Side-chain substitutions in a nanobody against an unannotated Actinomycetota protein

The starting design was a 112-residue nanobody (VHH) modelled against an unannotated protein from Actinomycetota, or possibly one domain of it.

Target sequence: MNMFKLRRLEYEDVEWIFDACQDEAIQRWTMVPRPYSLEDAEWFVENEPEYVTMVIEDSESSMPFGLVSIHDIDEITREAPMGYWVAPWGRGMKAASAAVKLLIATITPDDNIQSVVAYIAEENTASRRTIERAGFVEVERGWGLAREFLTEVMSIKYRKTL

Starting nanobody: EVQLVESGGGLVQAGGSLRLSCVASGIIVGKRIMAWYRQPPGNERDWVATIYGRHTAYADSVKGRFTVSRDNAKNTLYLQMNSLEPEDTATYYCWDLYRRIWGQGTLVTVSS

Backbone model:
Amino acid sequence: MNMFKLRRLEYEDVEWIFDACQDEAIQRWTMVPRPYSLEDAEWFVENEPEYVTMVIEDSESSMPFGLVSIHDIDEITREAPMGYWVAPWGRGMKAASAAVKLLIATITPDDNIQSVVAYIAEENTASRRTIERAGFVEVERGWGLAREFLTEVMSIKYRKTL
Amino acid sequence: EVQLVESGGGLVQAGGSLRLSCVASGIIVGKRIMAWYRQPPGNERDWVATIYGRHTAYADSVKGRFTVSRDNAKNTLYLQMNSLEPEDTATYYCWDLYRRIWGQGTLVTVSS
């Protein structure tokens, strides 16, 4: 059976999200605000600004390990950018690649998504391995497709056609 | 359909002020990572400021002089530009991180 499961955000997620987002790798490779405050976590959970965000949980303990999201869907191409991060305590178990596959499995015809894409910094080798394990293929390289927070970096666009 | 429409640019003397606006449709500005960029004549686009949730960030060249803000009721992003310098002359664009789209831009010219 699956080692991980996905569920919706709940208010009780605020504290662990706040704790996880103190991590340097999360702050380096994602667009979470920095410095990251408890109010940022509260705002994120209450507003759910992404198209969909799911909590990555251990199936046995229900320990939260990270987040996986679809950010948006392009109105014309129906391409959906996505993202994820794993808390320090959830690393080393391939939770991210499992979660990406699970999130994609939740997509229905009503979502009208033709492909899912991820923009990953070239130097972020862990994330590149994760997305490749989830069945995405590289389709483009270019400066500034991904960012180290506000700084443009050499980046790779990955796609999985649905 | 998502559209970003910048306005408020113009000619201003050095030391002056302008407020730029970006009216958005098809996205909710208050829930998005939004940014201002500028493109000086003959140069590439440069990042100016970003807003997400309650956080803002600025390029070093504009810190203390420019302020990004938004009005959620009007779904509008603003850039207040004070103490303008000739080096601030550029076409200014608003930008939505997730849609990776640009507005049409608004030209700011700062005369010495």

Numbering runs sequentially along each chain, not by an antibody scheme, and residues belong to the nanobody unless marked as the target's. CDR2 lay against target P33 and W43 and the acidic pair E39 and D40. CDR1 reached target M31, N47 and P49, while R32 in CDR1 and R99 in CDR3 both formed salt bridges with target D72. Framework residue W47 rested on target L150. All structures and binding effects described here were computed, and only experiments could confirm them.

1. The first variant carried H55→V in CDR2, where histidine had rested on target P33 and hydrogen-bonded to target D40. The substitution was predicted to weaken binding greatly. No reliable binding geometry emerged, so the valine's contacts could not be read. Its side chain cannot form hydrogen bonds, and in this sequence the loop may have depended on the link to target D40.

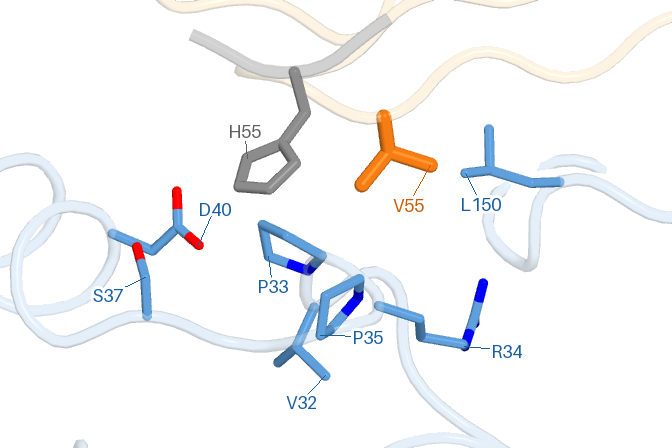
H55→V near target P33, D40 and L150, with the old side chain in gray, the new one in orange and target residues in blue. Dashes in these pictures mark polar contacts in a single prediction; some don't hold up in repeat predictions, and the text doesn't count them.

2. G53→Y in CDR2 was combined with Y98→D in CDR3. G53 had only grazed target W43, while Y98 had touched target H71 and hydrogen-bonded to target E50. Predicted affinity was higher, and this variant became the parent sequence. Y53 lay against target D40 and W43, D98 kept the contact with target H71, and L97 left target M31. The new ring plausibly covered helix surface that glycine had left bare, although the effects of the two substitutions could not be separated.

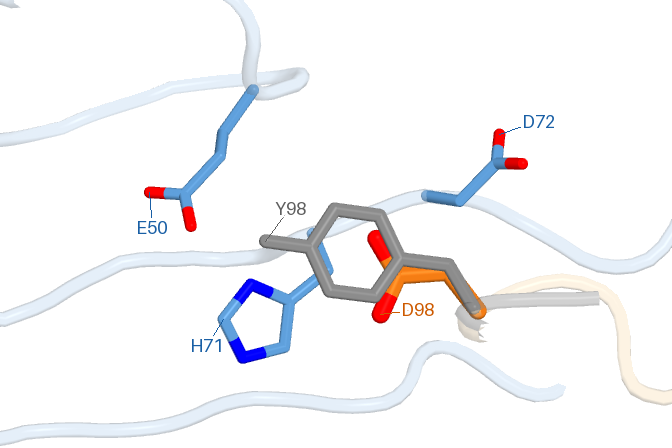
Y98→D beside target E50, H71 and D72.

3. K31→M and R100→Y replaced two basic residues. K31 had hydrogen-bonded to the backbone of target N47 and touched target P49, and R100 had leaned on target Y119. The variant came out far behind in the prediction and could not be placed on the target with confidence. Losing the lysine's hydrogen bond, or positive charge facing a largely acidic site, may have been responsible.

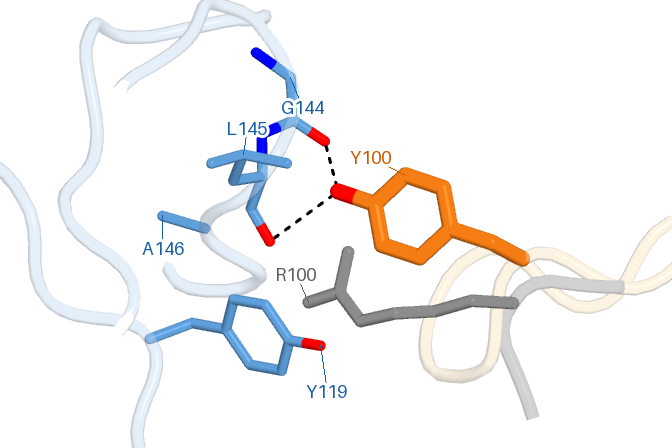
R100→Y with target Y119, G144, L145 and A146.

4. K31→H, Y53→D, A57→M and R99→Y were made together. In the parent sequence, K31 met target N47 and P49, Y53 met target D40 and W43, A57 touched target L150, and R99 formed salt bridges with target D72 and E75. Predicted affinity was much lower, with no dependable model of the complex. Removing salt bridges while placing a carboxylate near target D40 was probably unfavorable, but no single substitution could be blamed.

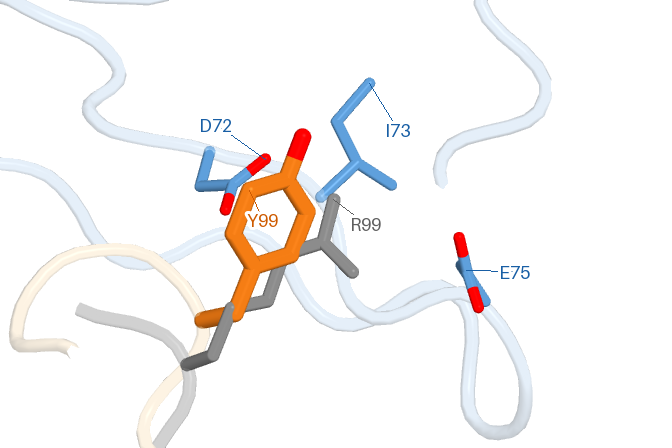
R99→Y laid onto the parent's pose, near target D72, I73 and E75.

5. H55→V was made again, now in the parent containing Y53 and D98, where the histidine touched only target P33. The substitution was predicted to strengthen binding and was carried forward. V55 contacted target P33 and L150, and L97 gained a contact with target R147. With Y53 lying against target D40 and the histidine no longer bonded to it, a small nonpolar side chain may have suited the neighboring proline and leucine at little cost. The same substitution thus had opposite predicted effects in two backgrounds.

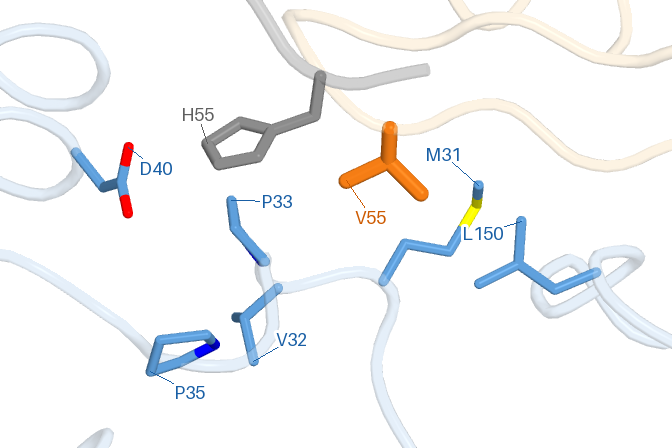
H55→V among target M31, P33, D40 and L150.

6. This variant combined G30→A, I33→V, L97→I and R99→K. G30 had brushed target W43, I33 had touched target M31 and R147, L97 had also met target R147, and R99 had paired with target D72 and E75. The modelled interface improved, and all four substitutions entered the parent sequence. The new residues kept those contacts, K99 and I101 settled against target E75, and D96 no longer sat close to the like charge of target D72. A closer fit and less repulsion were plausible causes, though the credit belonged to the set.

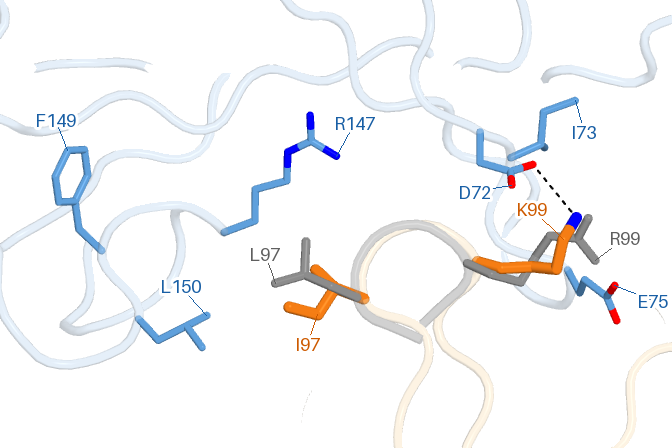
R99→K and L97→I with target D72, E75, R147 and L150.

7. R32→G and D98→G each removed a charged side chain. R32 had formed a salt bridge with target D72. D98 had formed one with target R147 and touched target H71, while lying near the like charge of target E50. The variant was predicted to bind far worse. G32 made no stable contact, and G98 only skimmed target D72, I73 and D74. Both lost salt bridges may have contributed, as may the flexibility that glycine adds to loops.

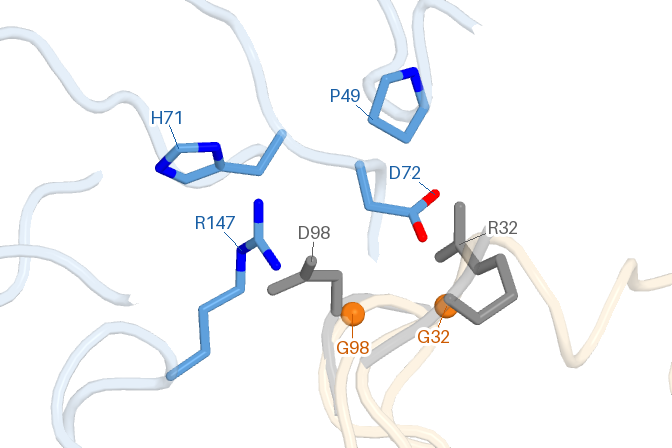
D98→G and R32→G near target P49, H71, D72 and R147.

8. R32→N and V33→L altered adjacent CDR1 residues, the first paired with target D72 and the second resting on target M31 and R147. The modelled interface deteriorated sharply. N32 found no steady partner, and L33 kept only target M31. Among other shifts, K31 lost its hydrogen bond to target N47 and D98 left target H71. Asparagine, short and neutral, could not replace the salt bridge, and the larger leucine may also have displaced the loop.

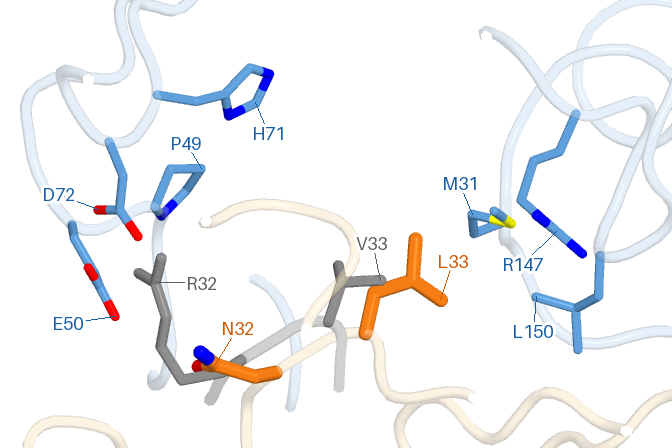
V33→L and R32→N with target M31, H71, D72 and R147.

9. R32→Q changed only the arginine that paired with target D72. Predicted affinity was lower. Q32 made just a glancing contact with target P49, while V33 lost target R147 and D98 lost target H71. Since even a long polar side chain did not stand in for arginine, the charge and reach of R32 probably mattered, perhaps also by holding nearby contacts in place.

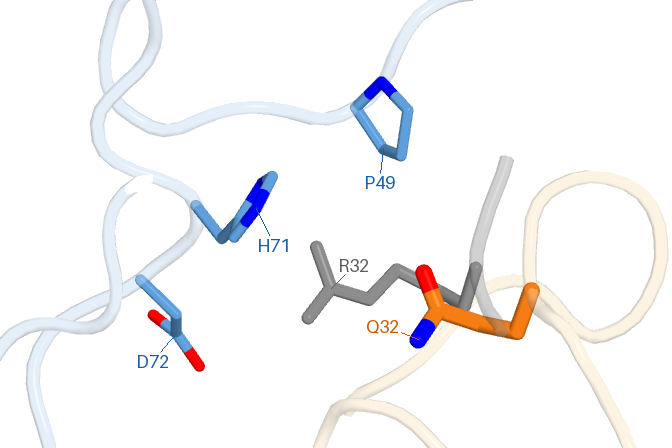
R32→Q beside target P49, H71 and D72.

10. V55→H and D98→Y restored two starting residues. V55 had touched target P33, and D98 had contacted target H71 and paired with target R147. The variant came out far behind in the prediction. H55 hydrogen-bonded to target D40 and touched target P33 and F149, while Y98 lay against target H71 and P81. Although further contacts appeared elsewhere, the salt bridge was gone, and V33, Y52 and Y53 lost target R147, M31 and P33, respectively. These losses apparently outweighed the gains, with each substitution's share unknown.

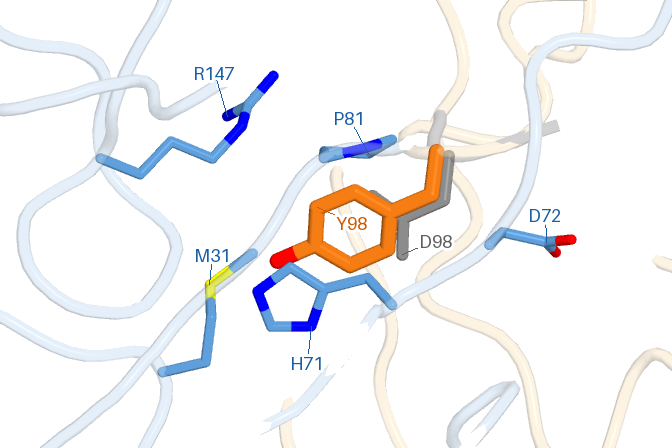
D98→Y among target H71, P81 and R147.

11. I101→V shortened a CDR3 side chain that had rested against target E75. Predicted affinity was essentially unchanged, and the parent sequence kept isoleucine. V101 had no lasting contact, and K99 lost its salt bridge to target E75, which suggested that these contacts with the glutamate contributed little.

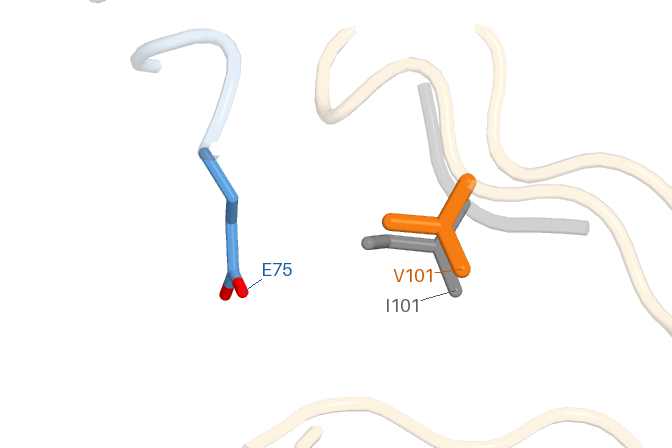
I101→V next to target E75.

12. K99→N was paired with R100→K. K99 had formed salt bridges with target D72 and E75, and R100 with target D74. The pair was predicted to weaken binding. N99 hydrogen-bonded to target D72 and K100 to target Y119, while D96 again lay close to target D72 and V33 lost target R147. Removing the positive charge from among these carboxylates was a likely cost, although position 99 was not changed alone.

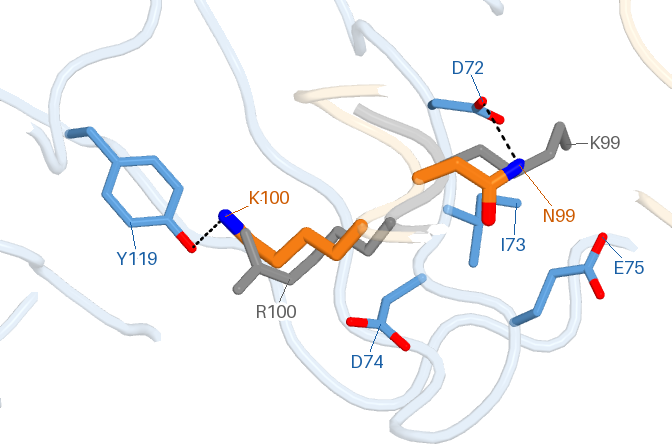
K99→N and R100→K with target D72, D74, E75 and Y119.

13. R100→N replaced the arginine that had lain against target D74 and formed a salt bridge with it. The variant was predicted to bind better and became the parent sequence. N100 stayed against target D74 and hydrogen-bonded to it. The contacts alone did not explain the gain, but a short amide may have lost less conformational freedom on binding than a long arginine.

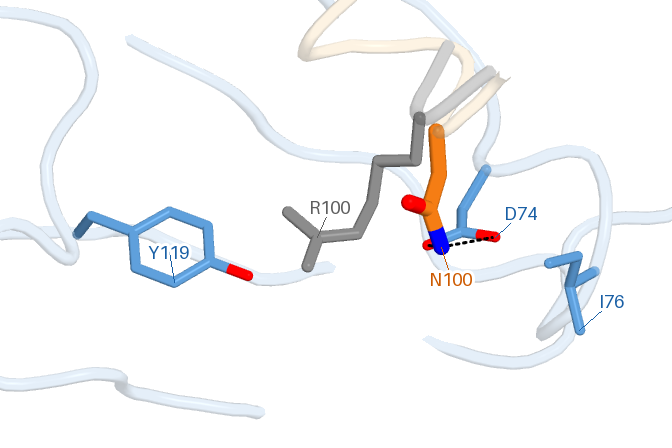
R100→N near target D74, I76 and Y119.

14. T50→V exchanged a hydroxyl for a methyl group at a CDR2 position touching target L150. The variant came out about level in the prediction, and threonine was retained. V50 made the same contact, and A57 also reached target L150. The two side chains are similar in shape, which seemed to matter more here than polarity.

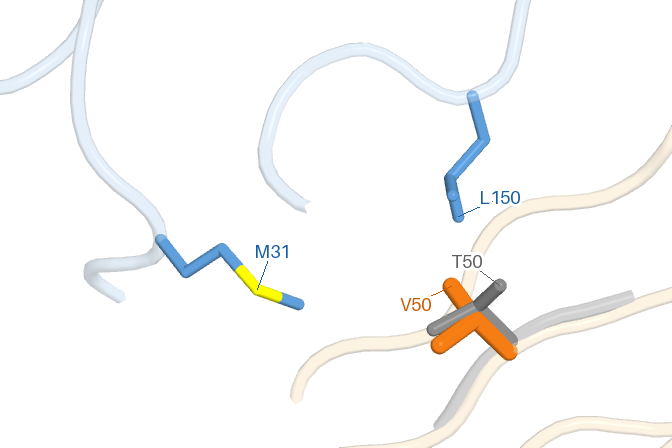
T50→V beside target M31 and L150.

15. R54→S shortened a CDR2 residue that had touched target P33, hydrogen-bonded to the backbone of target P35 and formed a salt bridge with target D40. Predicted affinity was far lower, and the nanobody's placement became uncertain. Serine presumably lacked both the length and the charge to tie that target loop and helix to CDR2.

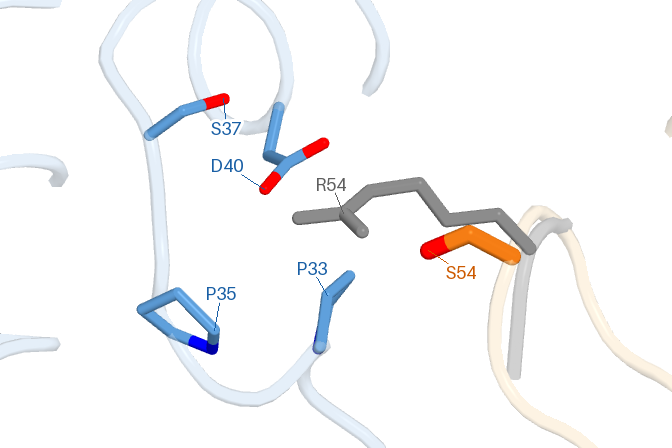
R54→S laid onto the parent's pose, with target P33, P35, S37 and D40.

16. V55→F put an aromatic ring where valine had rested on target P33. The substitution was predicted to weaken binding greatly, and no trustworthy arrangement of the complex was found. Both residues are nonpolar, so the likeliest explanation was that the ring was too bulky for the space beside this target loop.

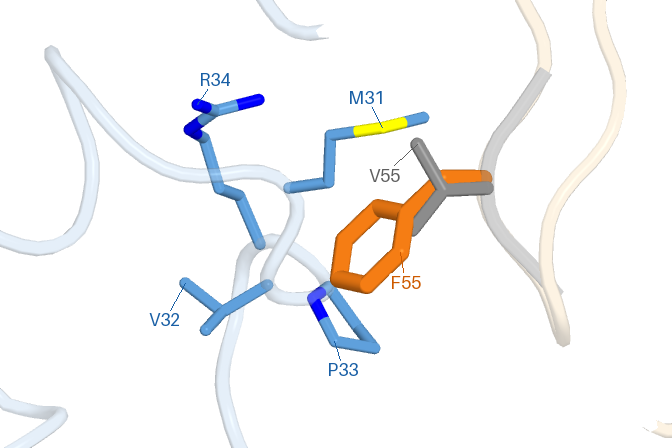
V55→F laid onto the parent's pose, against target M31, V32, P33 and R34.

The best design overall was variant 13, which carried G30→A, I33→V, G53→Y, H55→V, L97→I, Y98→D, R99→K and R100→N. It was predicted to bind far better than the starting design, and its interface was modelled with confidence.

Final nanobody: EVQLVESGGGLVQAGGSLRLSCVASGIIVAKRVMAWYRQPPGNERDWVATIYYRVTAYADSVKGRFTVSRDNAKNTLYLQMNSLEPEDTATYYCWDIDKNIWGQGTLVTVSS

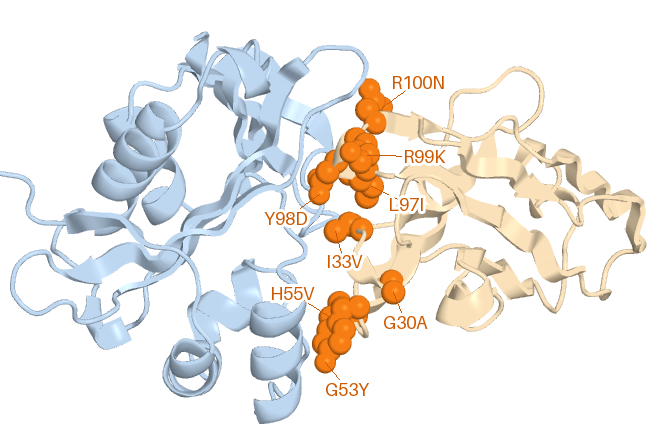
The final complex, with the target in pale blue, the nanobody in pale orange and side chains that differ from the start as orange spheres.

Against this target, the predictions favored positive charges placed at particular carboxylates: R32 at target D72, R54 at target D40 and, less directly tested, K99 at target D72. At target D74 they preferred a neutral hydrogen-bond donor, N100. They also favored an aromatic Y53 against target D40 and W43 together with an acidic D98, which came to pair with target R147. Once that pair was present, a small nonpolar V55 suited target P33. Positions 50 and 101 tolerated valine without benefit. The predictions argued against short or neutral replacements at 32 and 54, against a bulky ring at 55 and, on the evidence of combined substitutions only, against giving up K31, D98 or the positive charge at 99.